# Shaping a nanobody against holo-[acyl-carrier-protein] synthase

A glutamate on a helix of bacterial holo-[acyl-carrier-protein] synthase sits among arginine, leucine and tyrosine side chains from our starting nanobody. Around it lie more helical surface and neighboring loops, a mix of charged, polar and greasy groups. Every structure and binding effect here is a computational call from a modelled interface, not a measurement.

The target: MSTHKIKKPGIMVAGIGVDIVSVQRIRKLSEKWPLHFGNKIFTDAEIEYCTSKTGSAVFQSFAVRFAAKEAFKKALTAAGKNLFLNWKDVWVAHSKDDVPVLQFSNRLKNETAHWRFHVSLSHESTVAVAVVLIETKD

The starting nanobody: QVQLVESGGGLVRPGGSLRLSCAASGSITDLLVVGWYRQAPGKQRELVARILYTGYTYYADSVKGRFTISRDNAKNAVYLQMNSLKPEDTAVYYCNAKQLGALWLEYWGQGTQVTVSS

This is the structural model for those sequences.
């Protein structure tokens, strides 16, 4: 009786990364470096988005984007890539459905083109978390 | 302790132009973002345009292509050039500035009336 082998799907998880960031850490960085903090870490589009929020949501939005950049780095390492990354080489943007997505600088586009990236963000008053999942393409 | 004073509002016919000015008492180079908001009668205040200290600009969809925000560091002022004005642009226009630190510091002007009517 021959066994029928099921072909593996052509899409596999290549890596996953998670990062947790204290919102207070972001507040302390912004206090110490009020313009340089934003400009060194976040794109102008990220700064504009985060500053469109009110109250504590501003710092929470910065914190979760910081976590997303760190989670991306961890996901790449888990996928066997040890790339030199500048802070602004990856950022959170939103699709037309207001779903967070990762975007990349031209510098990274060739090195990331053969993968699909997923990001999920969550935050509350004190803590932000981001998860990045790397998926192989067909 | 930043004080914001708007000027340049008034009455204009549809299709006309106005230029709003926002003068700041402190240096605008210390402000992370400066912007214009508007509130029409019976409506919630809405964002019109923002400019970051880097020069990056953002516009609401309803004003893209018609309005231009700019800054002049030498005059310590932010401007909103409003072209092709429509009756729907009728509102009180407010200058807003935000400063990042340990806390958000947010400053509002008193507002300037813009009325677009035939």
């Amino acid at each position: 009786m021959s066994t029928h082998k099921i072909k593996k799907p052509g899409i596999m998880v290549a890596g996953i990364g998670v990062d947790i960031v204290s919102v207070q850490r972001i507040r302390k960085l912004s206090e110490k470096w009020p313009l340089h903090f934003g400009n060194k870490i976040f794109t102008d589009a990220e700064i504009e988005y985060c500053t469109s929020k009110t109250g504590s949501a501003v710092f929470q939005s910065f914190a979760v984007r910081f976590a997303a950049k760190e989670a991306f780095k961890k996901a790449l390492t888990a996928a066997g890539k040890n790339l030199f990354l500048n802070w602004k080489d990856v950022w959170v943007a939103h699709s037309k459905d207001d779903v967070p997505v990762l975007q990349f600088s031209n510098r990274l586009k060739n090195e990331t083109a053969h993968w699909r990236f997923h990001v999920s963000l969550s935050h509350e008053s004190t803590v932000a978390v981001a998860v990045v999942l790397i998926e192989t393409k067909d | 302790q930043v004080q914001l004073v708007e000027s340049g509002g008034g009455l204009v016919r549809p299709g006309g132009s106005l230029r709003l000015s926002c003068a700041a008492s402190g240096s605008i180079t210390d402000l992370l973002v400066v912007g214009w908001y508007r509130q029409a009668p019976g409506k919630q205040r809405e964002l019109v345009a923002r400019i970051l200290y880097t020069g990056y600009t953002y516009y609401a969809d309803s004003v893209k292509g018609r309005f231009t925000i700019s800054r002049d560091n030498a005059k310590n002022a932010v401007y909103l050039q409003m072209n092709s004005l429509k009756p729907e642009d009728t509102a009180v226009y407010y200058c807003n500035a935000k400063q990042l630190g340990a806390l958000w510091l947010e400053y509002w002007g008193q507002g300037t009336q813009v009325t677009v009517s035939s």

Numbering is sequential along each chain, with no antibody scheme. Mutations are always in the nanobody, and each mutant is built from and compared with the current lead, initially the starting design.

1. Does Leu52Met + Leu100Tyr + Gly101Asn gain or lose affinity? Result: it is predicted to lose affinity and is set aside. In the lead, CDR2's Leu52 rests on target Asp44, Ile47 and Glu48. In CDR3, Leu100 meets target Phe59, and the Gly101 backbone hydrogen-bonds to target Ser30. The mutant has no reliable pose, so no single mutation can be blamed.

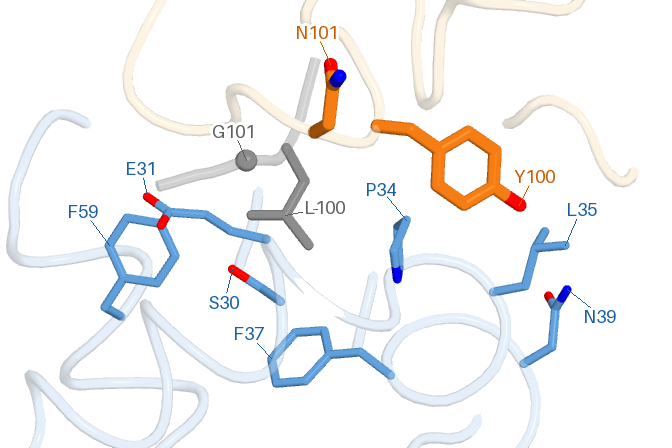
Leu100Tyr and Gly101Asn near target Ser30, Pro34 and Phe59, with old side chains gray, new ones orange and target residues blue. The close-ups each come from a single predicted structure, whose polar contacts are dashed; the text goes by what most predictions agree on, which may be fewer bonds.

2. Is Trp104Phe a help, a hindrance or neither? Result: a predicted help, and it becomes the current lead. This CDR3 position keeps its contacts with target Thr51 and Val58 and adds Phe59, although the nanobody's Arg50 loses its hold on Thr51. The smaller side chain may fit this largely nonpolar patch more comfortably.

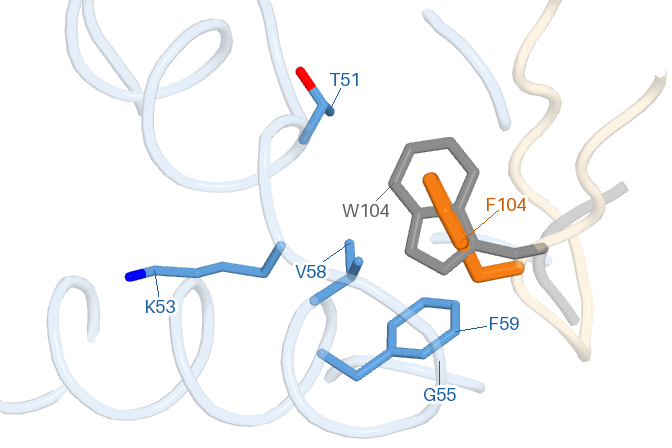
Trp104Phe beside target Thr51, Val58 and Phe59.

3. Claim: Leu100Arg binds better than the current lead. Agree? Result: disagree; it is predicted to bind far worse and is dropped. Leu100 now nestles against target Phe59 and Phe62, whereas the arginine mutant cannot be placed with confidence. A long, charged side chain probably suits this greasy spot poorly.

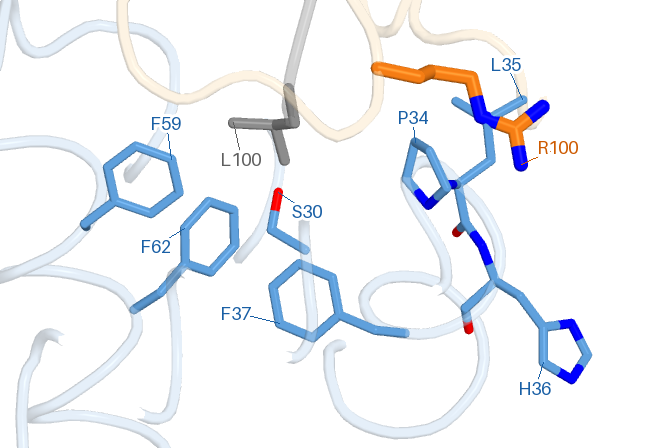
Leu100Arg laid onto the earlier design's pose, near target Phe37, Phe59 and Phe62.

4. How does Tyr58Lys change affinity? Result: the model says it rises, and the mutation is kept. The CDR2 tyrosine only leans on target Glu48; lysine keeps that contact and adds a salt bridge, the likely source of the gain. The nanobody's Arg50 also recovers its hydrogen bonds to target Thr51.

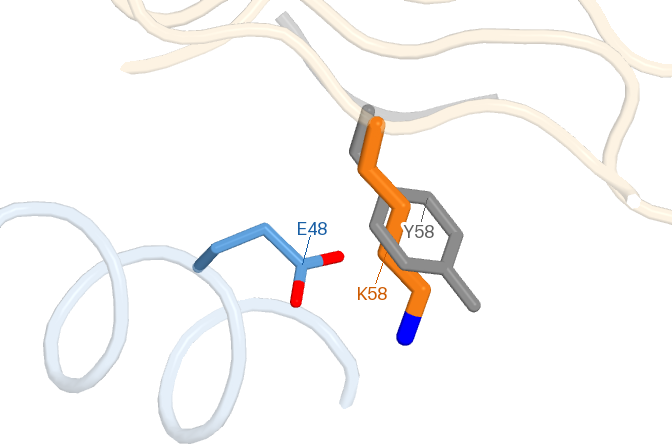
Tyr58Lys beside target Glu48.

5. Does Thr54Arg gain or lose affinity? Result: it loses computed affinity, so Thr54 stays. This CDR2 threonine hydrogen-bonds to target Asp44. Arginine forms a salt bridge there and touches target Asn39, but comes close to the target's positive Lys88. The nanobody's Leu32 and Tyr53 also lose contacts with target Leu35. Those costs may outweigh the new bridge.

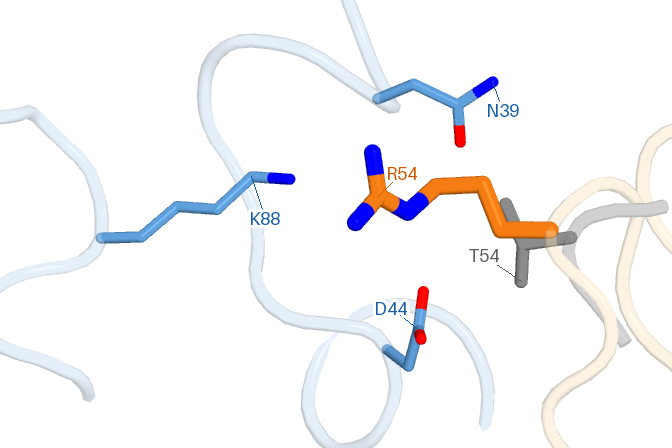
Thr54Arg among target Asn39, Asp44 and Lys88.

6. What is the verdict on Tyr53Phe + Tyr56Trp + Ala102Phe? Result: neither help nor hindrance in the prediction, so the lead stands. In CDR2, Phe53 gives up a hydrogen bond to target Leu35's backbone but adds contact with Asn39, while Trp56 covers target Asp44, Ala45 and Glu48 as tyrosine did. In CDR3, Phe102 keeps alanine's contact with target Glu31 and adds packing and a backbone hydrogen bond to Arg27. Gains and losses may cancel.

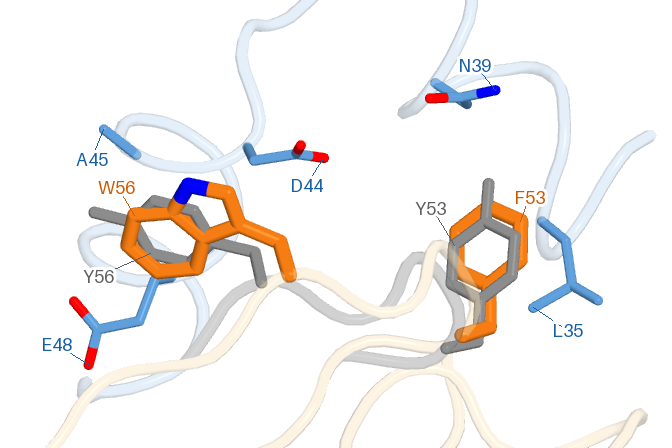
Tyr56Trp and Tyr53Phe with target Leu35, Asn39, Asp44 and Glu48.

7. Claim: Gly101Ser is a better binder. Agree? Result: disagree; predicted binding is about equal, and glycine stays. Serine trades the backbone hydrogen bond to target Ser30 for contact with Pro34, and the pose shifts. CDR3 gains contacts with target Lys53, Val58 and Phe59, while CDR1 and CDR2 lose some with Leu35 and Glu48, apparently an even exchange.

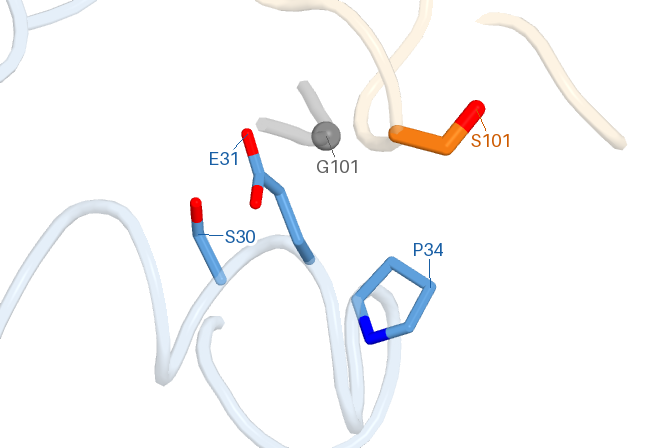
Gly101Ser near target Ser30, Glu31 and Pro34.

8. How does Phe104Leu change affinity? Result: it is expected to leave it about unchanged, and Phe104 stays. Leucine holds target Val58 but lets go of Thr51 and Phe59, while other nanobody residues pick up contacts with target Thr51, Lys53 and Arg27. An aromatic ring seems optional here, so the earlier gain may owe more to shedding tryptophan's bulk than to reaching Phe59.

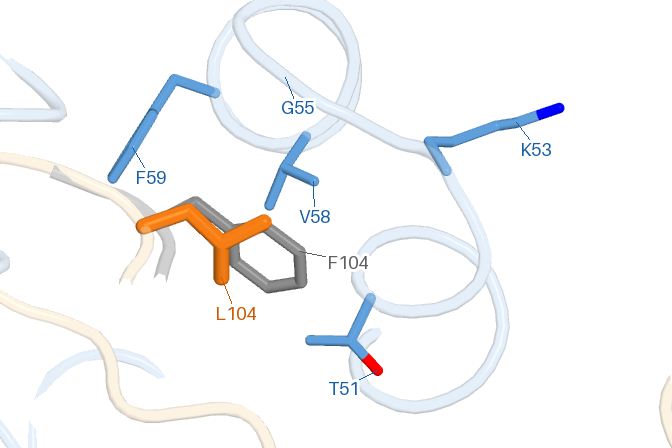
Phe104Leu beside target Thr51, Val58 and Phe59.

9. Does Lys58Glu gain or lose affinity? Result: a predicted loss, so lysine remains. The salt bridge to target Glu48 gives way to neighboring negative charges, and the nanobody's Arg50 loses a hydrogen bond to target Thr51. With lysine beating both tyrosine and glutamate, charge looks like the deciding property.

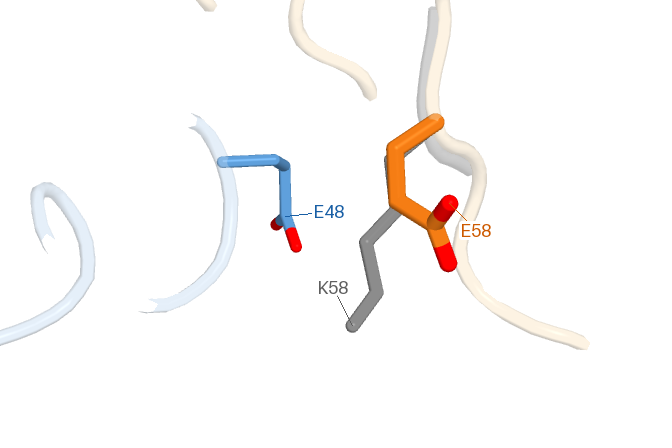
Lys58Glu beside target Glu48.

10. Is Leu32Ile + Tyr53Phe + Ala102Phe a help, a hindrance or neither? Result: a help in the model, and all three are carried forward. In CDR1, Ile32 keeps leucine's contacts with target Leu35 and Ile47 and adds Thr51. Phe53 and Phe102 again reach target Asn39 and Arg27, respectively, while Gly101 loses its bond to target Ser30. Comparison with mutant 6 points toward Ile32, but that mutant also carried Trp56, so the credit stays with the group.

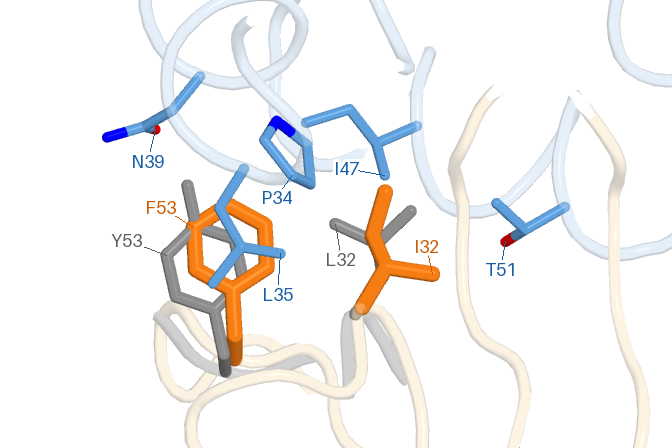
Leu32Ile and Tyr53Phe with target Leu35, Asn39, Ile47 and Thr51.

11. Claim: Tyr56Leu + Leu100Asn + Phe104Val improves on the current lead. Agree? Result: disagree; predicted binding is far worse, and it is discarded. The mutant has no dependable pose. It removes the ring over target Asp44, Ala45 and Glu48, puts a polar group where leucine met target Phe59 and Phe62, and shrinks the side chain against target Val58. Any of these could contribute.

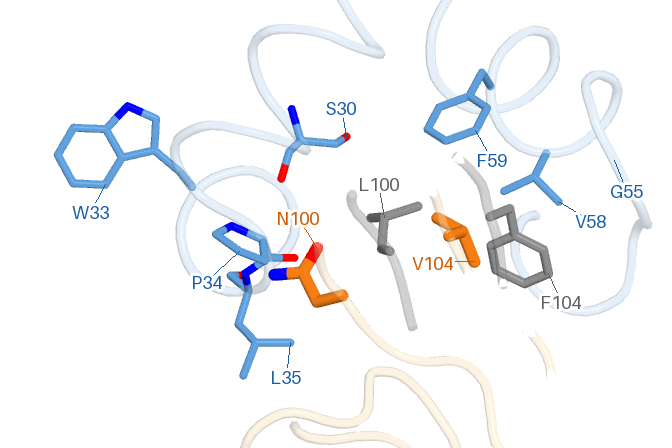
Leu100Asn and Phe104Val laid onto the earlier design's pose, near target Ser30, Val58 and Phe59.

12. How does Leu52Met + Phe53Tyr + Tyr56Lys change affinity? Result: it sharply lowers predicted affinity, and the lead stands. Tyr53 keeps phenylalanine's contacts, but Met52 loses target Glu48, and Lys56 touches only target Asp44, without a salt bridge. The nanobody's Ile32 also slips off target Leu35 and Thr51. Thinner packing around Glu48 is a plausible cause, though no mutation is isolated.

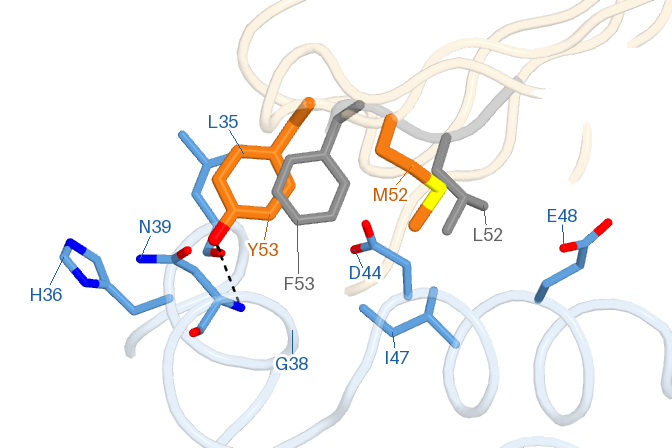
Leu52Met and Phe53Tyr with target Leu35, Asn39, Asp44, Ile47 and Glu48.

13. Does Asp30Tyr + Tyr56Asp + Phe102Gln gain or lose affinity? Result: it is computed to lose affinity and is not kept. In CDR1, position 30 goes from grazing target Leu35 to resting on Pro34. Gln102 keeps the backbone bond to target Arg27 but stops packing against it. Asp56 loses target Ala45 and Glu48 and brings negative charge close to Asp44, making it the chemical suspect. Ile32 again loses contacts.

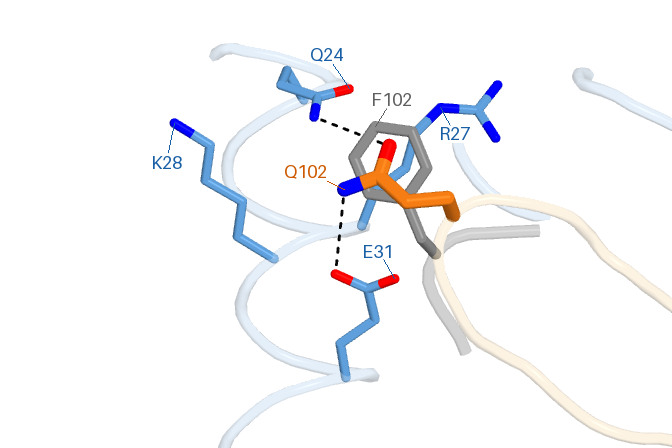
Phe102Gln near target Arg27, Lys28 and Glu31.

14. What is the verdict on Leu103Val? Result: no real predicted effect, and leucine stays. Either side chain at this CDR3 position only brushes target Arg27 and Phe59, so there is probably little to gain or lose by the swap.

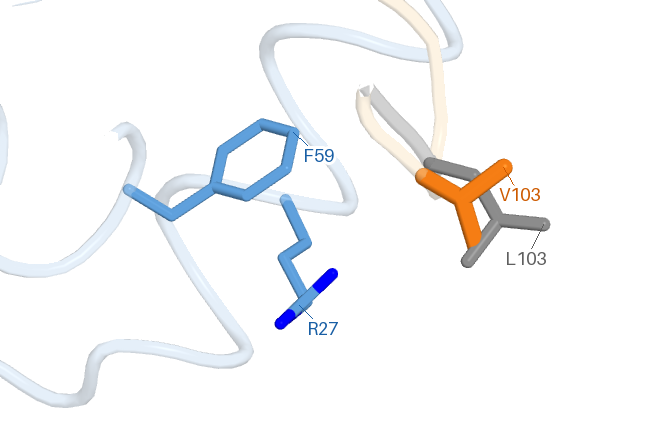
Leu103Val near target Arg27 and Phe59.

15. Claim: Tyr56Phe + Phe102Gln + Leu103Asp binds better. Agree? Result: disagree; it is modelled as about equal and is not adopted. Phe56 preserves tyrosine's contacts, suggesting the ring matters more than the hydroxyl. Gln102 again gives up packing on target Arg27, while Asp103 forms a salt bridge to it, and Gly101 regains its bond to target Ser30. These changes may offset one another.

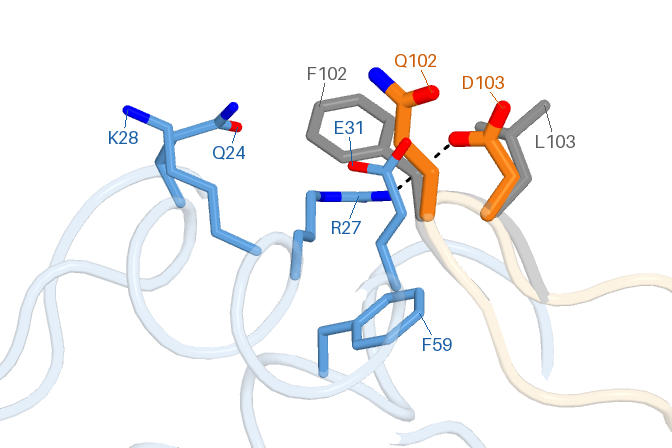
Phe102Gln and Leu103Asp near target Arg27, Glu31 and Phe59.

16. How does Val33Ala change affinity? Result: predicted affinity rises, and this becomes the current lead. The CDR1 valine only skims target Thr51, and alanine makes no steady contact. The nanobody's Lys98 now packs against Thr51, while Arg50 loses a hydrogen bond to target Glu48's backbone. Alanine may leave its neighbors room to settle, but the contacts do not clearly explain the gain.

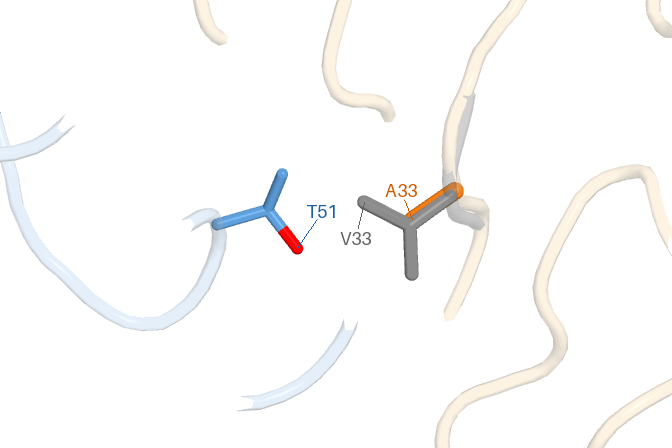
Val33Ala near target Thr51.

17. Does Gln99Tyr gain or lose affinity? Result: neither; predicted affinity is conserved, and glutamine stays. It has no steady partner, and tyrosine merely grazes target Pro34, so this CDR3 position seems peripheral. Elsewhere, Phe102 gains target Lys28 while Leu100 loses target Ser30.

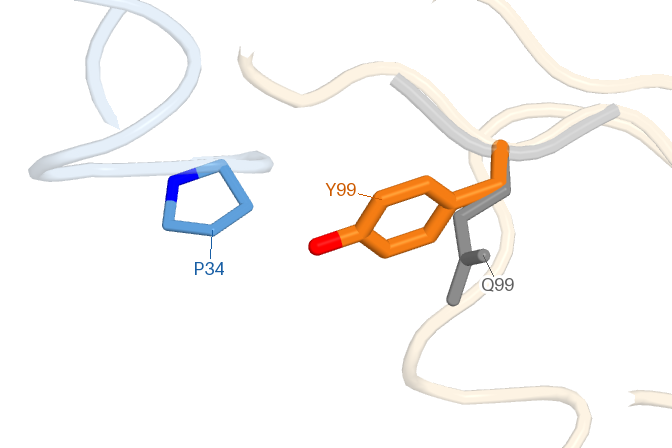
Gln99Tyr near target Pro34.

The best design overall is mutant 16, carrying Leu32Ile + Val33Ala + Tyr53Phe + Tyr58Lys + Ala102Phe + Trp104Phe. It has a confidently modelled interface and is predicted to bind far better than the start.

Its sequence: QVQLVESGGGLVRPGGSLRLSCAASGSITDLIAVGWYRQAPGKQRELVARILFTGYTKYADSVKGRFTISRDNAKNAVYLQMNSLKPEDTAVYYCNAKQLGFLFLEYWGQGTQVTVSS

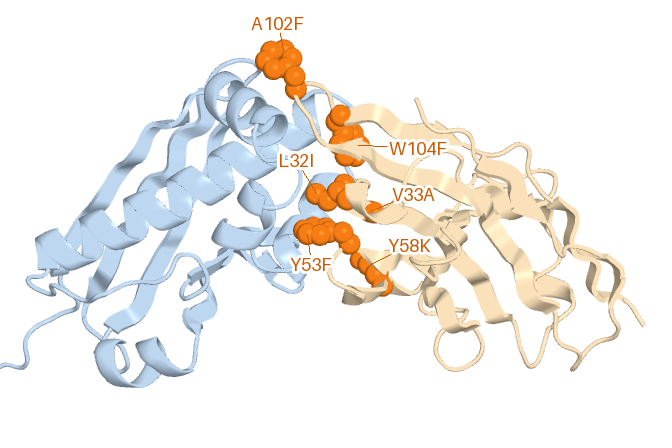
The whole final complex, target pale blue and nanobody pale orange, with side chains that differ from the start as orange spheres.

What does this target want? Around its Asp44 and Glu48, the predictions favor positive charge at nanobody positions 50 and 58, leucine at 52, a small hydrogen-bonding threonine at 54 and an aromatic ring at 56. Against its Val58, Phe59 and Phe62, they favor medium-sized hydrophobic side chains: leucine at 100, and phenylalanine or leucine at 104.

Nanobody Ile32, Phe53 and Phe102 are favored as a set, covering target Leu35, Ile47, Asn39 and Arg27. Lys98 holds target Thr51, and the small alanine is preferred at 33. Positions 99, 101 and 103 tolerate the substitutions tried singly.

The predictions argue against glutamate at 58 and arginine at 54 or 100. Every mutant that replaces Leu52 or Leu100, or removes the ring at 56, fares worse, though mostly alongside other mutations. A salt bridge appears most useful when it preserves the surrounding packing and avoids nearby like charges.